Researcher: Our antibody Fv covers a largely helical surface of an OsmC family peroxiredoxin from a Gammaproteobacteria bacterium, where basic side chains lie among hydrophobic ones.

The target is: MPGFTMQIHLIEETKIQMSDFEEDELEISLETEAHYFGAMPMFVASLGRCTFAVLESYSMRLDLPVHDISMELSWEYGSKPTRISDIEMDICWPELPDKRVKAVERAAHLCTIHNTINQCVDIVTKVNAK

The starting binder is: VH: EVQLVQSGAEVKKPGASVKVSCKASGYTFSEDIMYWVRQAPGQGLEWIGEINIVLSAANFNEKFKSRATLTVDTSTSTAYLELSSLRSEDTAVYYCARLDGESYWGQGTLVTVSS VL: DIQMTQSPSSLSASVGDRVTITCKASQNVYKNLAWFQQKPGKAPKGLIYSATNLQSGVPSRFSGSGSGTDFTLTISSLQPEDFATYYCQQDFSATITFGQGTKVEIK

Predicted structure:
């Protein structure tokens, strides 16, 4: 069967919707032509995808479907310096039993990118003019 | 109904290790999280860590990360906390708990660390 | 870590009194807050989860309110069995933290 693409839709300047996470190919779409999918939506999307990997591991153990998982991620900017100050991630998993909701929320903290954002990272930059 | 039954009190010397067990019944143990909390005499509650049994992955309070180990045996529905390099300030009642929505607590295990 | 501060640290009250305990989070925890009761020598007992939801088997005189950073546990008419220490707890962040406790004593 033809595959779907993983969907990333820029809804507002600081809000994306993600779905169809199981697909290997990616489609980015914009709500309006005035929007620009730059580094910040890309950075926030990486958190969503990393979180999905945790949910997928969880679903395999519980024999739950994951194809209907979607996420809405929004962020705010802080200043001095300009940065992302807050990310809100809203996960919709229709097949998840209500009794599992808290456990899944706790499990999301296991995502590598979540842990990376919460801590300092040393960054070394080397330029090669070849 | 949900029950968490813990192993009995322990007396240990500084530098030793202790392993507290928590046997669960009344729910599907293998699909849940087990939390560990302690309470020193006359003090409040302190979270040690938790083990996601589905993912076989633990998360710890940074204070305990280097000394605490959380394990499970799903065949006996039993969770374990092991705390190494014990000090006198580790004297406390140790609880296992479910804290996802409605909470259920073990009866507690007193661990006394003294010379 | 998110610090949880309870007020008051202790209070004295009579049977039948309305008791109010507050819990303040150092950061927004949304509704990820629970209340526990603990009597001397006993394990904690769950009262309220998700800020406002009464745990099964808990008397209706207990209620929780609030969201964000400011939360309240209310006992509408204090009973003899309600003399205990009460704790709030947040699980919004990866590190779970508890309030320091509020001891409710007989007047």
């Amino acid at each position: 069967m033809p595959g779907f693409t993983m969907q990333i839709h820029l809804i507002e300047e600081t809000k994306i919707q993600m779905s169809d996470f199981e697909e290997d190919e990616l489609e980015i779409s914009l709500e309006t032509e005035a929007h620009y999918f730059g580094a910040m939506p890309m950075f926030v999307a990486s958190l969503g995808r990393c979180t999905f990997a945790v949910l997928e591991s969880y679903s395999m153990r519980l024999d739950l479907p994951v194809h209907d998982i979607s996420m809405e991620l929004s962020w705010e900017y802080g200043s001095k310096p300009t940065r992302i100050s807050d990310i809100e991630m809203d996960i919709c998993w229709p097949e998840l039993p209500d009794k599992r909701v808290k456990a899944v929320e706790r499990a999301a903290h296991l995502c590598t990118i979540h842990n990376t954002i919460n801590q300092c990272v040393d960054i070394v930059t080397k330029v090669n003019a070849k | 109904e949900v029950q968490l039954v813990q192993s009995g009190a322990e007396v240990k010397k500084p530098g030793a290790s202790v392993k507290v067990s928590c046997k669960a019944s009344g729910y599907t143990f293998s699909e849940d999280i087990m939390y560990w909390v302690r309470q020193a005499p006359g003090q409040g509650l302190e979270w040690i860590g938790e083990i996601n049994i589905v993912l076989s992955a633990a998360n710890f309070n940074e204070k305990f990360k280097s000394r605490a180990t959380l394990t499970v045996d799903t065949s006996t529905s039993t969770a374990y906390l092991e705390l190494s390099s014990l000090r006198s300030e580790d004297t406390a009642v140790y609880y296992c708990a479910r804290l996802d929505g409605e909470s259920y607590w073990g009866q507690g295990t007193l661990v006394t660390v003294s010379s | 870590d998110i610090q949880m501060t309870q007020s008051p640290s202790s209070l004295s009250a009579s049977v039948g009194d309305r008791v109010t305990i507050t819990c303040k989070a150092s950061q927004n925890v949304y509704k990820n807050l629970a209340w526990f009761q603990q009597k001397p020598g006993k394990a904690p007992k769950g009262l309220i989860y998700s800020a406002t939801n009464l745990q099964s088997g808990v008397p209706s005189r207990f209620s929780g309110s609030g969201s964000g950073t400011d939360f309240t546990l209310t006992i509408s008419s204090l009973q003899p069995e309600d003399f205990a220490t009460y704790y709030c707890q947040q699980d919004f962040s990866a590190t779970i933290t508890f309030g320091q406790g509020t001891k409710v004593e007989i007047k």

Modeller: Every structure here, and every gain, loss or tie, is computed rather than measured. Numbering runs sequentially along each chain. Binder residues are marked heavy or light; the rest are the target's.

Researcher: Heavy Asp100 rests against Lys102. What does heavy Asp100→Gly do?

Modeller: It is expected to help, and becomes the running best. Glycine hardly reaches Lys102, which now hydrogen-bonds to light Asn32. Removing the side chain may let the lysine settle differently.

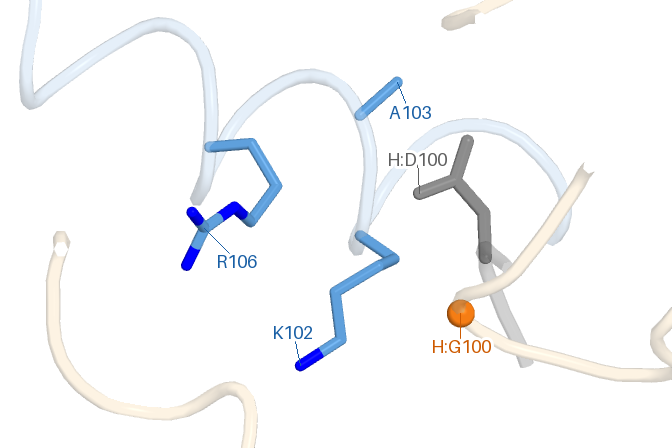
Heavy Asp100→Gly, old side chain gray and new orange, with target Lys102, Ala103 and Arg106 in blue. Dashes in these pictures mark polar contacts in a single prediction; the text counts only contacts that most of the models share.

Researcher: And heavy Ser30→Arg + heavy Asn52→Asp + heavy Leu55→Phe? The serine has no lasting contact, the asparagine grazes Tyr58, Ala103, Ala107 and Leu110, and the leucine lies against Ser57 and Tyr58.

Modeller: The modelled interface deteriorates sharply. Phenylalanine reaches more of the target, including Val54 and Leu110, while arginine finds no partner. Placing aspartate's charge beside nonpolar residues may be costly, but it isn't tested alone.

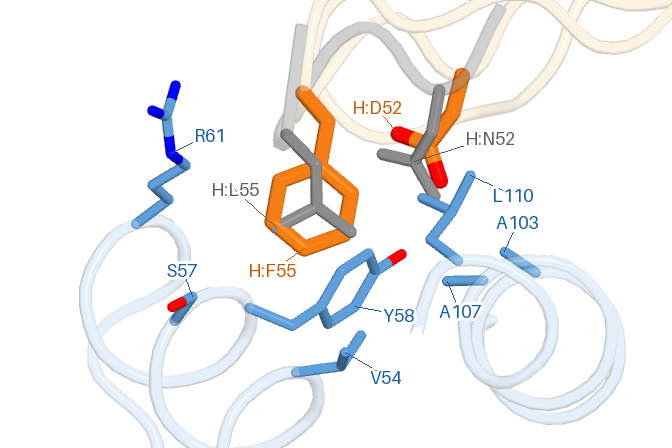
Heavy Leu55→Phe and heavy Asn52→Asp near Val54, Tyr58, Ala107 and Leu110.

Researcher: What about heavy Ile33→Arg + heavy Asn52→Ile + light Asp91→Leu? Heavy Ile33 touches Ala103 and Arg106; light Asp91 has a salt bridge to Lys102 and a backbone hydrogen bond with Arg106.

Modeller: This mutant is expected to be a far weaker binder, and has no reliable pose. Adding a positive charge and removing a negative one plausibly suits this basic patch poorly.

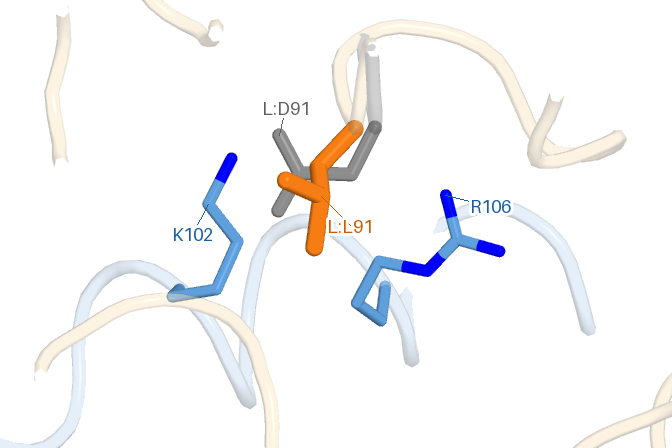
Light Asp91→Leu, laid onto the earlier design's pose, beside Lys102 and Arg106.

Researcher: Light Phe92 only brushes His109. How does light Phe92→Leu fare?

Modeller: The modelled interface is about as good as before, so the running best stays. A backbone hydrogen bond with His109 appears, without evident benefit.

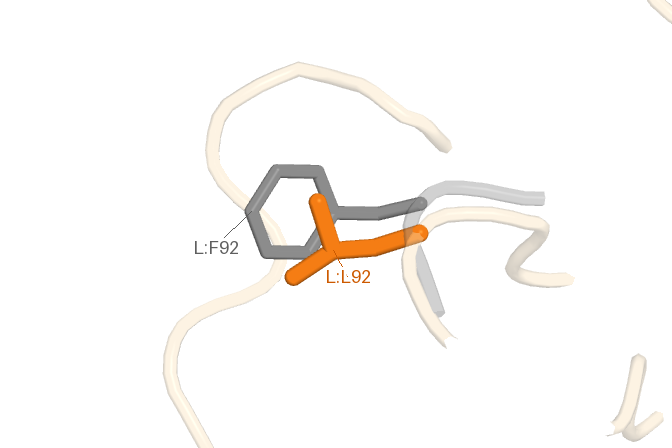
Light Phe92→Leu, with no target residue near enough to draw.

Researcher: And heavy Asn52→Arg, at that loose contact near Ala103 and Ala107?

Modeller: It is expected to hurt badly, and the binder cannot be placed with confidence. Arginine is probably too bulky here, and nearby Arg106 may repel it.

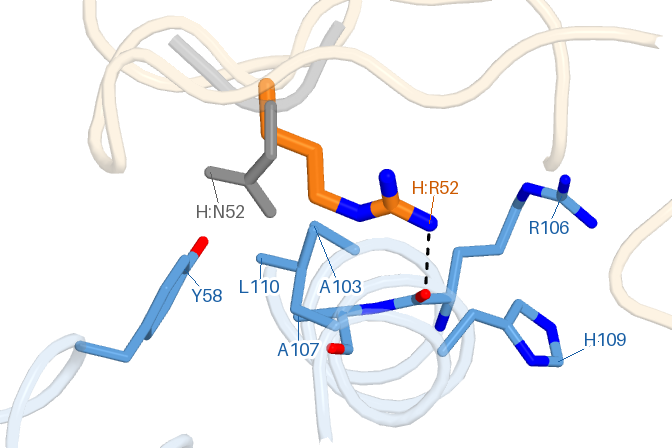
Heavy Asn52→Arg among Tyr58, Ala103, Arg106, Ala107 and Leu110.

Researcher: What does heavy Leu55→Tyr do, where leucine meets Ser57 and Tyr58?

Modeller: The mutant is expected to be a weaker binder. Tyrosine keeps both contacts and adds Val54, Leu110 and a backbone hydrogen bond with Arg61, so the contacts don't explain the decline.

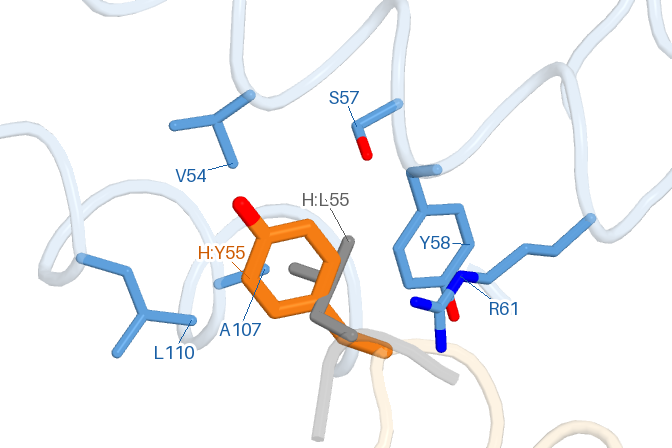
Heavy Leu55→Tyr with Val54, Ser57, Tyr58, Arg61 and Leu110.

Researcher: Consider heavy Asn52→Ile + light Asn32→Tyr + light Phe92→Leu. Light Asn32 hydrogen-bonds to Lys102, while the other two only skim the target.

Modeller: The modelled interface improves, and all three changes enter the running best. Heavy Ile52 sits against Arg106, Ala107 and Leu110. Light Tyr32 hydrogen-bonds to Glu105 and leans on Lys126, and light Leu92 meets Val124 and Lys126. Fuller packing probably contributes, though the credit can't be divided; the leucine alone is neutral.

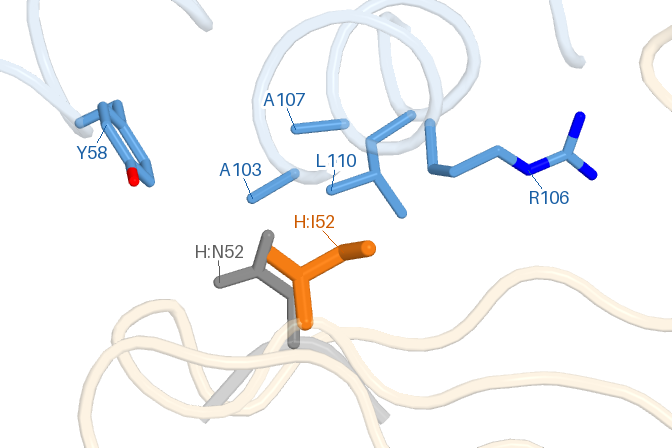
Heavy Asn52→Ile beside Arg106, Ala107 and Leu110.

Researcher: How about heavy Ile33→Lys + heavy Ala57→Ile + light Tyr32→His? Heavy Ile33 now touches Lys102, Ala103 and Arg106, the alanine touches Leu110, and the tyrosine Glu105 and Lys126.

Modeller: This is expected to be a much weaker binder, with no dependable pose. I suspect the lysine placed between two basic residues, but the other changes could also be responsible.

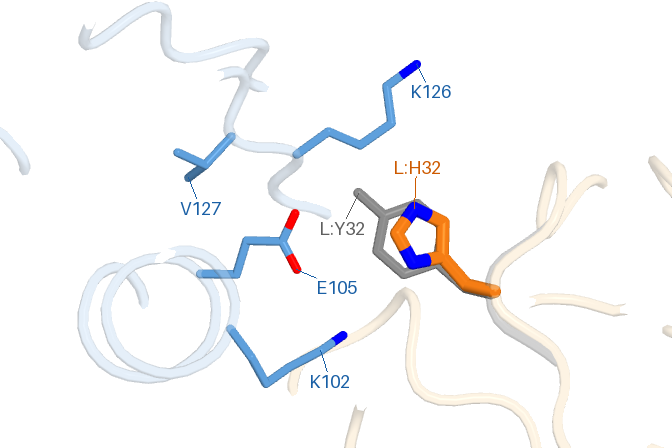
Light Tyr32→His, laid onto the earlier design's pose, near Lys102, Glu105 and Lys126.

Researcher: And light Tyr32→Val alone, at that contact with Glu105 and Lys126?

Modeller: It is expected to hurt. Valine loses both partners and merely grazes Lys102. It likely lacks the reach, and has no hydroxyl to offer the glutamate.

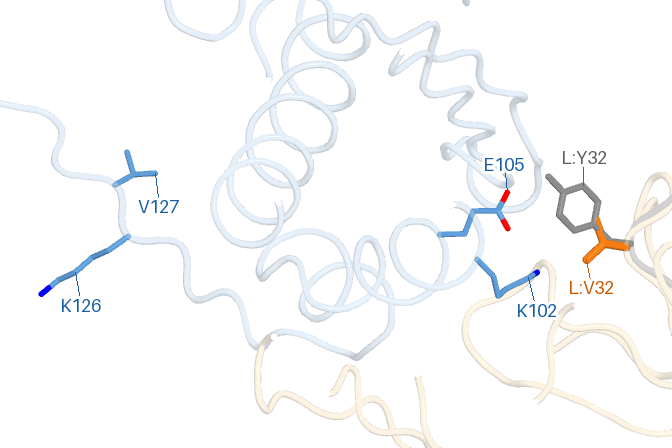
Light Tyr32→Val with Lys102, Glu105 and Lys126.

Researcher: Heavy Leu55 now covers Ser57, Tyr58 and Arg61. What follows from heavy Leu55→Ala?

Modeller: The modelled interface deteriorates greatly. Only a faint contact with Arg61 survives at this position, suggesting that leucine's packing along the helix matters. Since tyrosine also loses ground, shape seems to count as well as size.

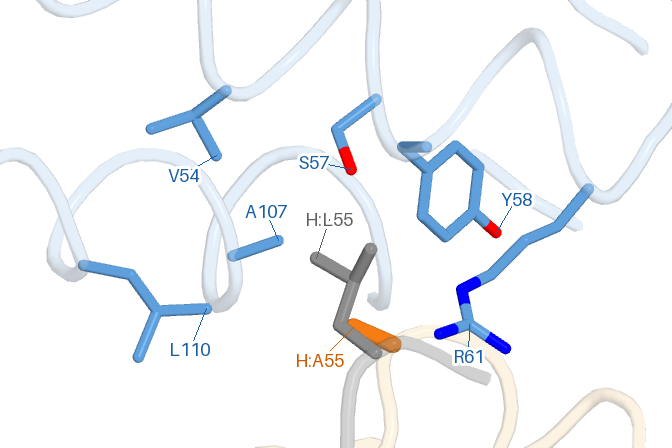
Heavy Leu55→Ala facing Ser57, Tyr58 and Arg61.

Researcher: What of light Gln27→Leu + light Ser93→Phe + light Ala94→Lys? The glutamine skims Asp86 and Asp122. The other two make backbone hydrogen bonds with Arg106, and the alanine also touches His109.

Modeller: This mutant is expected to be a stronger binder and becomes the running best. The Arg106 and His109 contacts persist, light Phe93 adds packing against Val124, and light Lys94 hydrogen-bonds to Asn115. Light Leu27 scarcely meets Asp122, so the other two look the likelier contributors, though none is isolated.

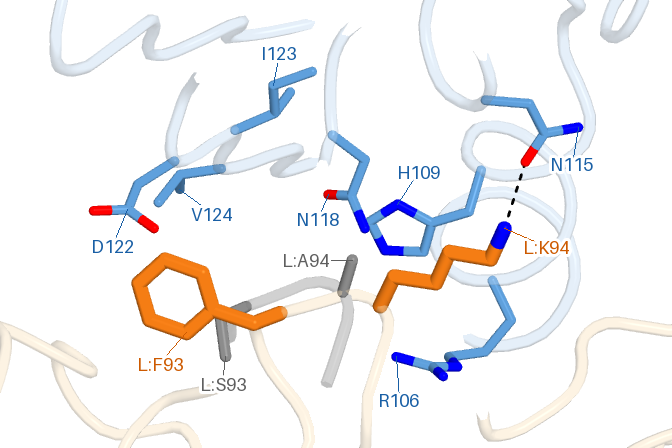
Light Ala94→Lys and light Ser93→Phe with Arg106, His109, Asn115 and Val124.

Researcher: And light Tyr32→Gln + light Asp91→Trp + light Ile96→Glu? The tyrosine holds Glu105 and Lys126, the aspartate pairs with Lys102, and the isoleucine rests on Arg106.

Modeller: Together they are expected to hurt severely. Glutamate gains a salt bridge to Arg106, but tryptophan trades the one to Lys102 for packing, and glutamine hardly reaches the tyrosine's partners. Those losses may outweigh the new pairing.

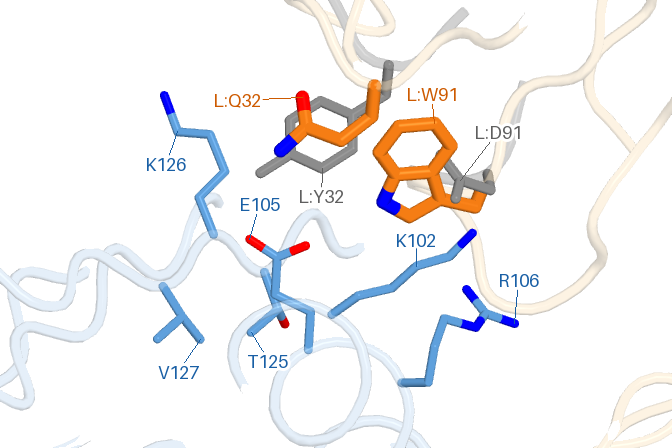
Light Tyr32→Gln and light Asp91→Trp near Lys102, Glu105, Arg106 and Lys126.

Researcher: Take heavy Tyr35→Trp + heavy Val54→Arg + light Tyr30→Asp. Heavy Tyr35 brushes Lys102 and Arg106, and the valine nestles against Tyr58, Arg61 and Leu62. Light Tyr30 hydrogen-bonds to Glu88 and touches Lys126.

Modeller: The modelled interface deteriorates steeply. Tryptophan meets Lys102 and arginine hydrogen-bonds to the target's backbone, but its charge sits close to Arg61. Aspartate makes no stable contact, and light-chain packing against Val124 and Lys126 falls away. Repulsion and lost packing could both contribute.

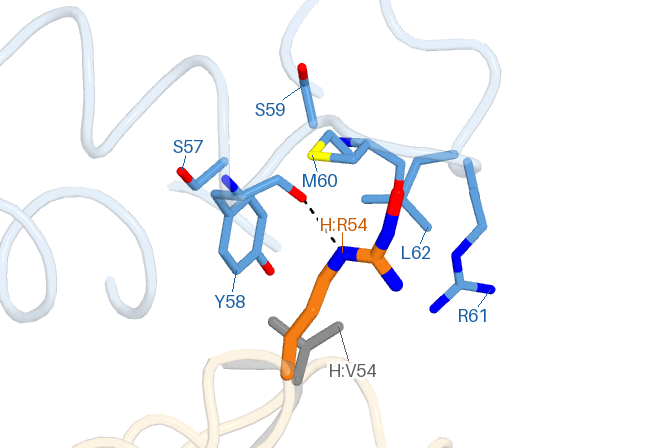
Heavy Val54→Arg beside Tyr58, Met60, Arg61 and Leu62.

Researcher: In the running best, heavy Ile52 rests on Ala107. What does heavy Ile52→Leu do?

Modeller: Predicted binding is essentially unchanged, so isoleucine stays. Leucine touches Arg106, Ala107 and Leu110, while heavy Ile33 loses Lys102. Either medium-sized hydrophobic side chain seems to fit.

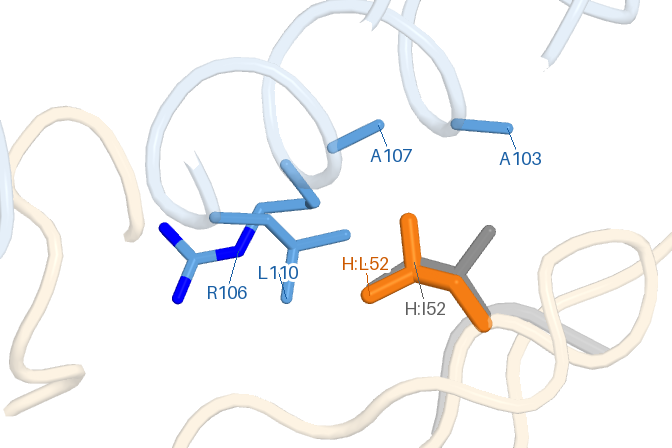
Heavy Ile52→Leu with Ala103, Arg106, Ala107 and Leu110.

Researcher: Which design is best overall?

Modeller: The one carrying heavy Asn52→Ile + heavy Asp100→Gly + light Gln27→Leu + light Asn32→Tyr + light Phe92→Leu + light Ser93→Phe + light Ala94→Lys. It is expected to be a far stronger binder than the start, and its interface is confidently modelled.

Its sequence is: VH: EVQLVQSGAEVKKPGASVKVSCKASGYTFSEDIMYWVRQAPGQGLEWIGEIIIVLSAANFNEKFKSRATLTVDTSTSTAYLELSSLRSEDTAVYYCARLGGESYWGQGTLVTVSS VL: DIQMTQSPSSLSASVGDRVTITCKASLNVYKYLAWFQQKPGKAPKGLIYSATNLQSGVPSRFSGSGSGTDFTLTISSLQPEDFATYYCQQDLFKTITFGQGTKVEIK

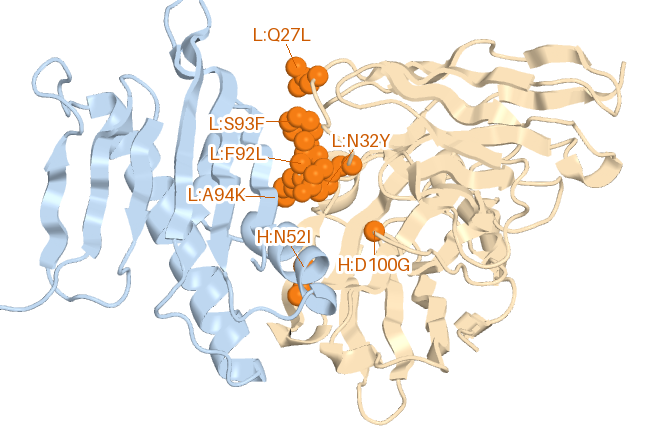
The whole final complex, target pale blue and binder pale orange, with side chains that differ from the start as orange spheres.

Researcher: So what does this target want from a binder?

Modeller: The predictions favor aliphatic side chains against the helices: isoleucine at heavy 33, isoleucine or leucine at heavy 52, valine at heavy 54 and leucine at heavy 55. They retain acidic partners for Arg100, Arg106 and Lys102, namely heavy Glu31, heavy Glu50 and light Asp91, yet prefer glycine to aspartate at heavy 100.

They also favor tyrosines at light 30 and 32 for Glu88, Glu105 and Lys126, hydrophobic residues at light 92 and 93 over Val124, and light Lys94 reaching Asn115. The evidence is most direct at heavy 52, 55 and 100 and light 32, where single changes shift the outcome.

They disfavor arginine at heavy 52, alanine or tyrosine at heavy 55, and valine at light 32. Combined mutants also warn, less certainly, against positive charge at heavy 33 or 54 and against giving up light Asp91.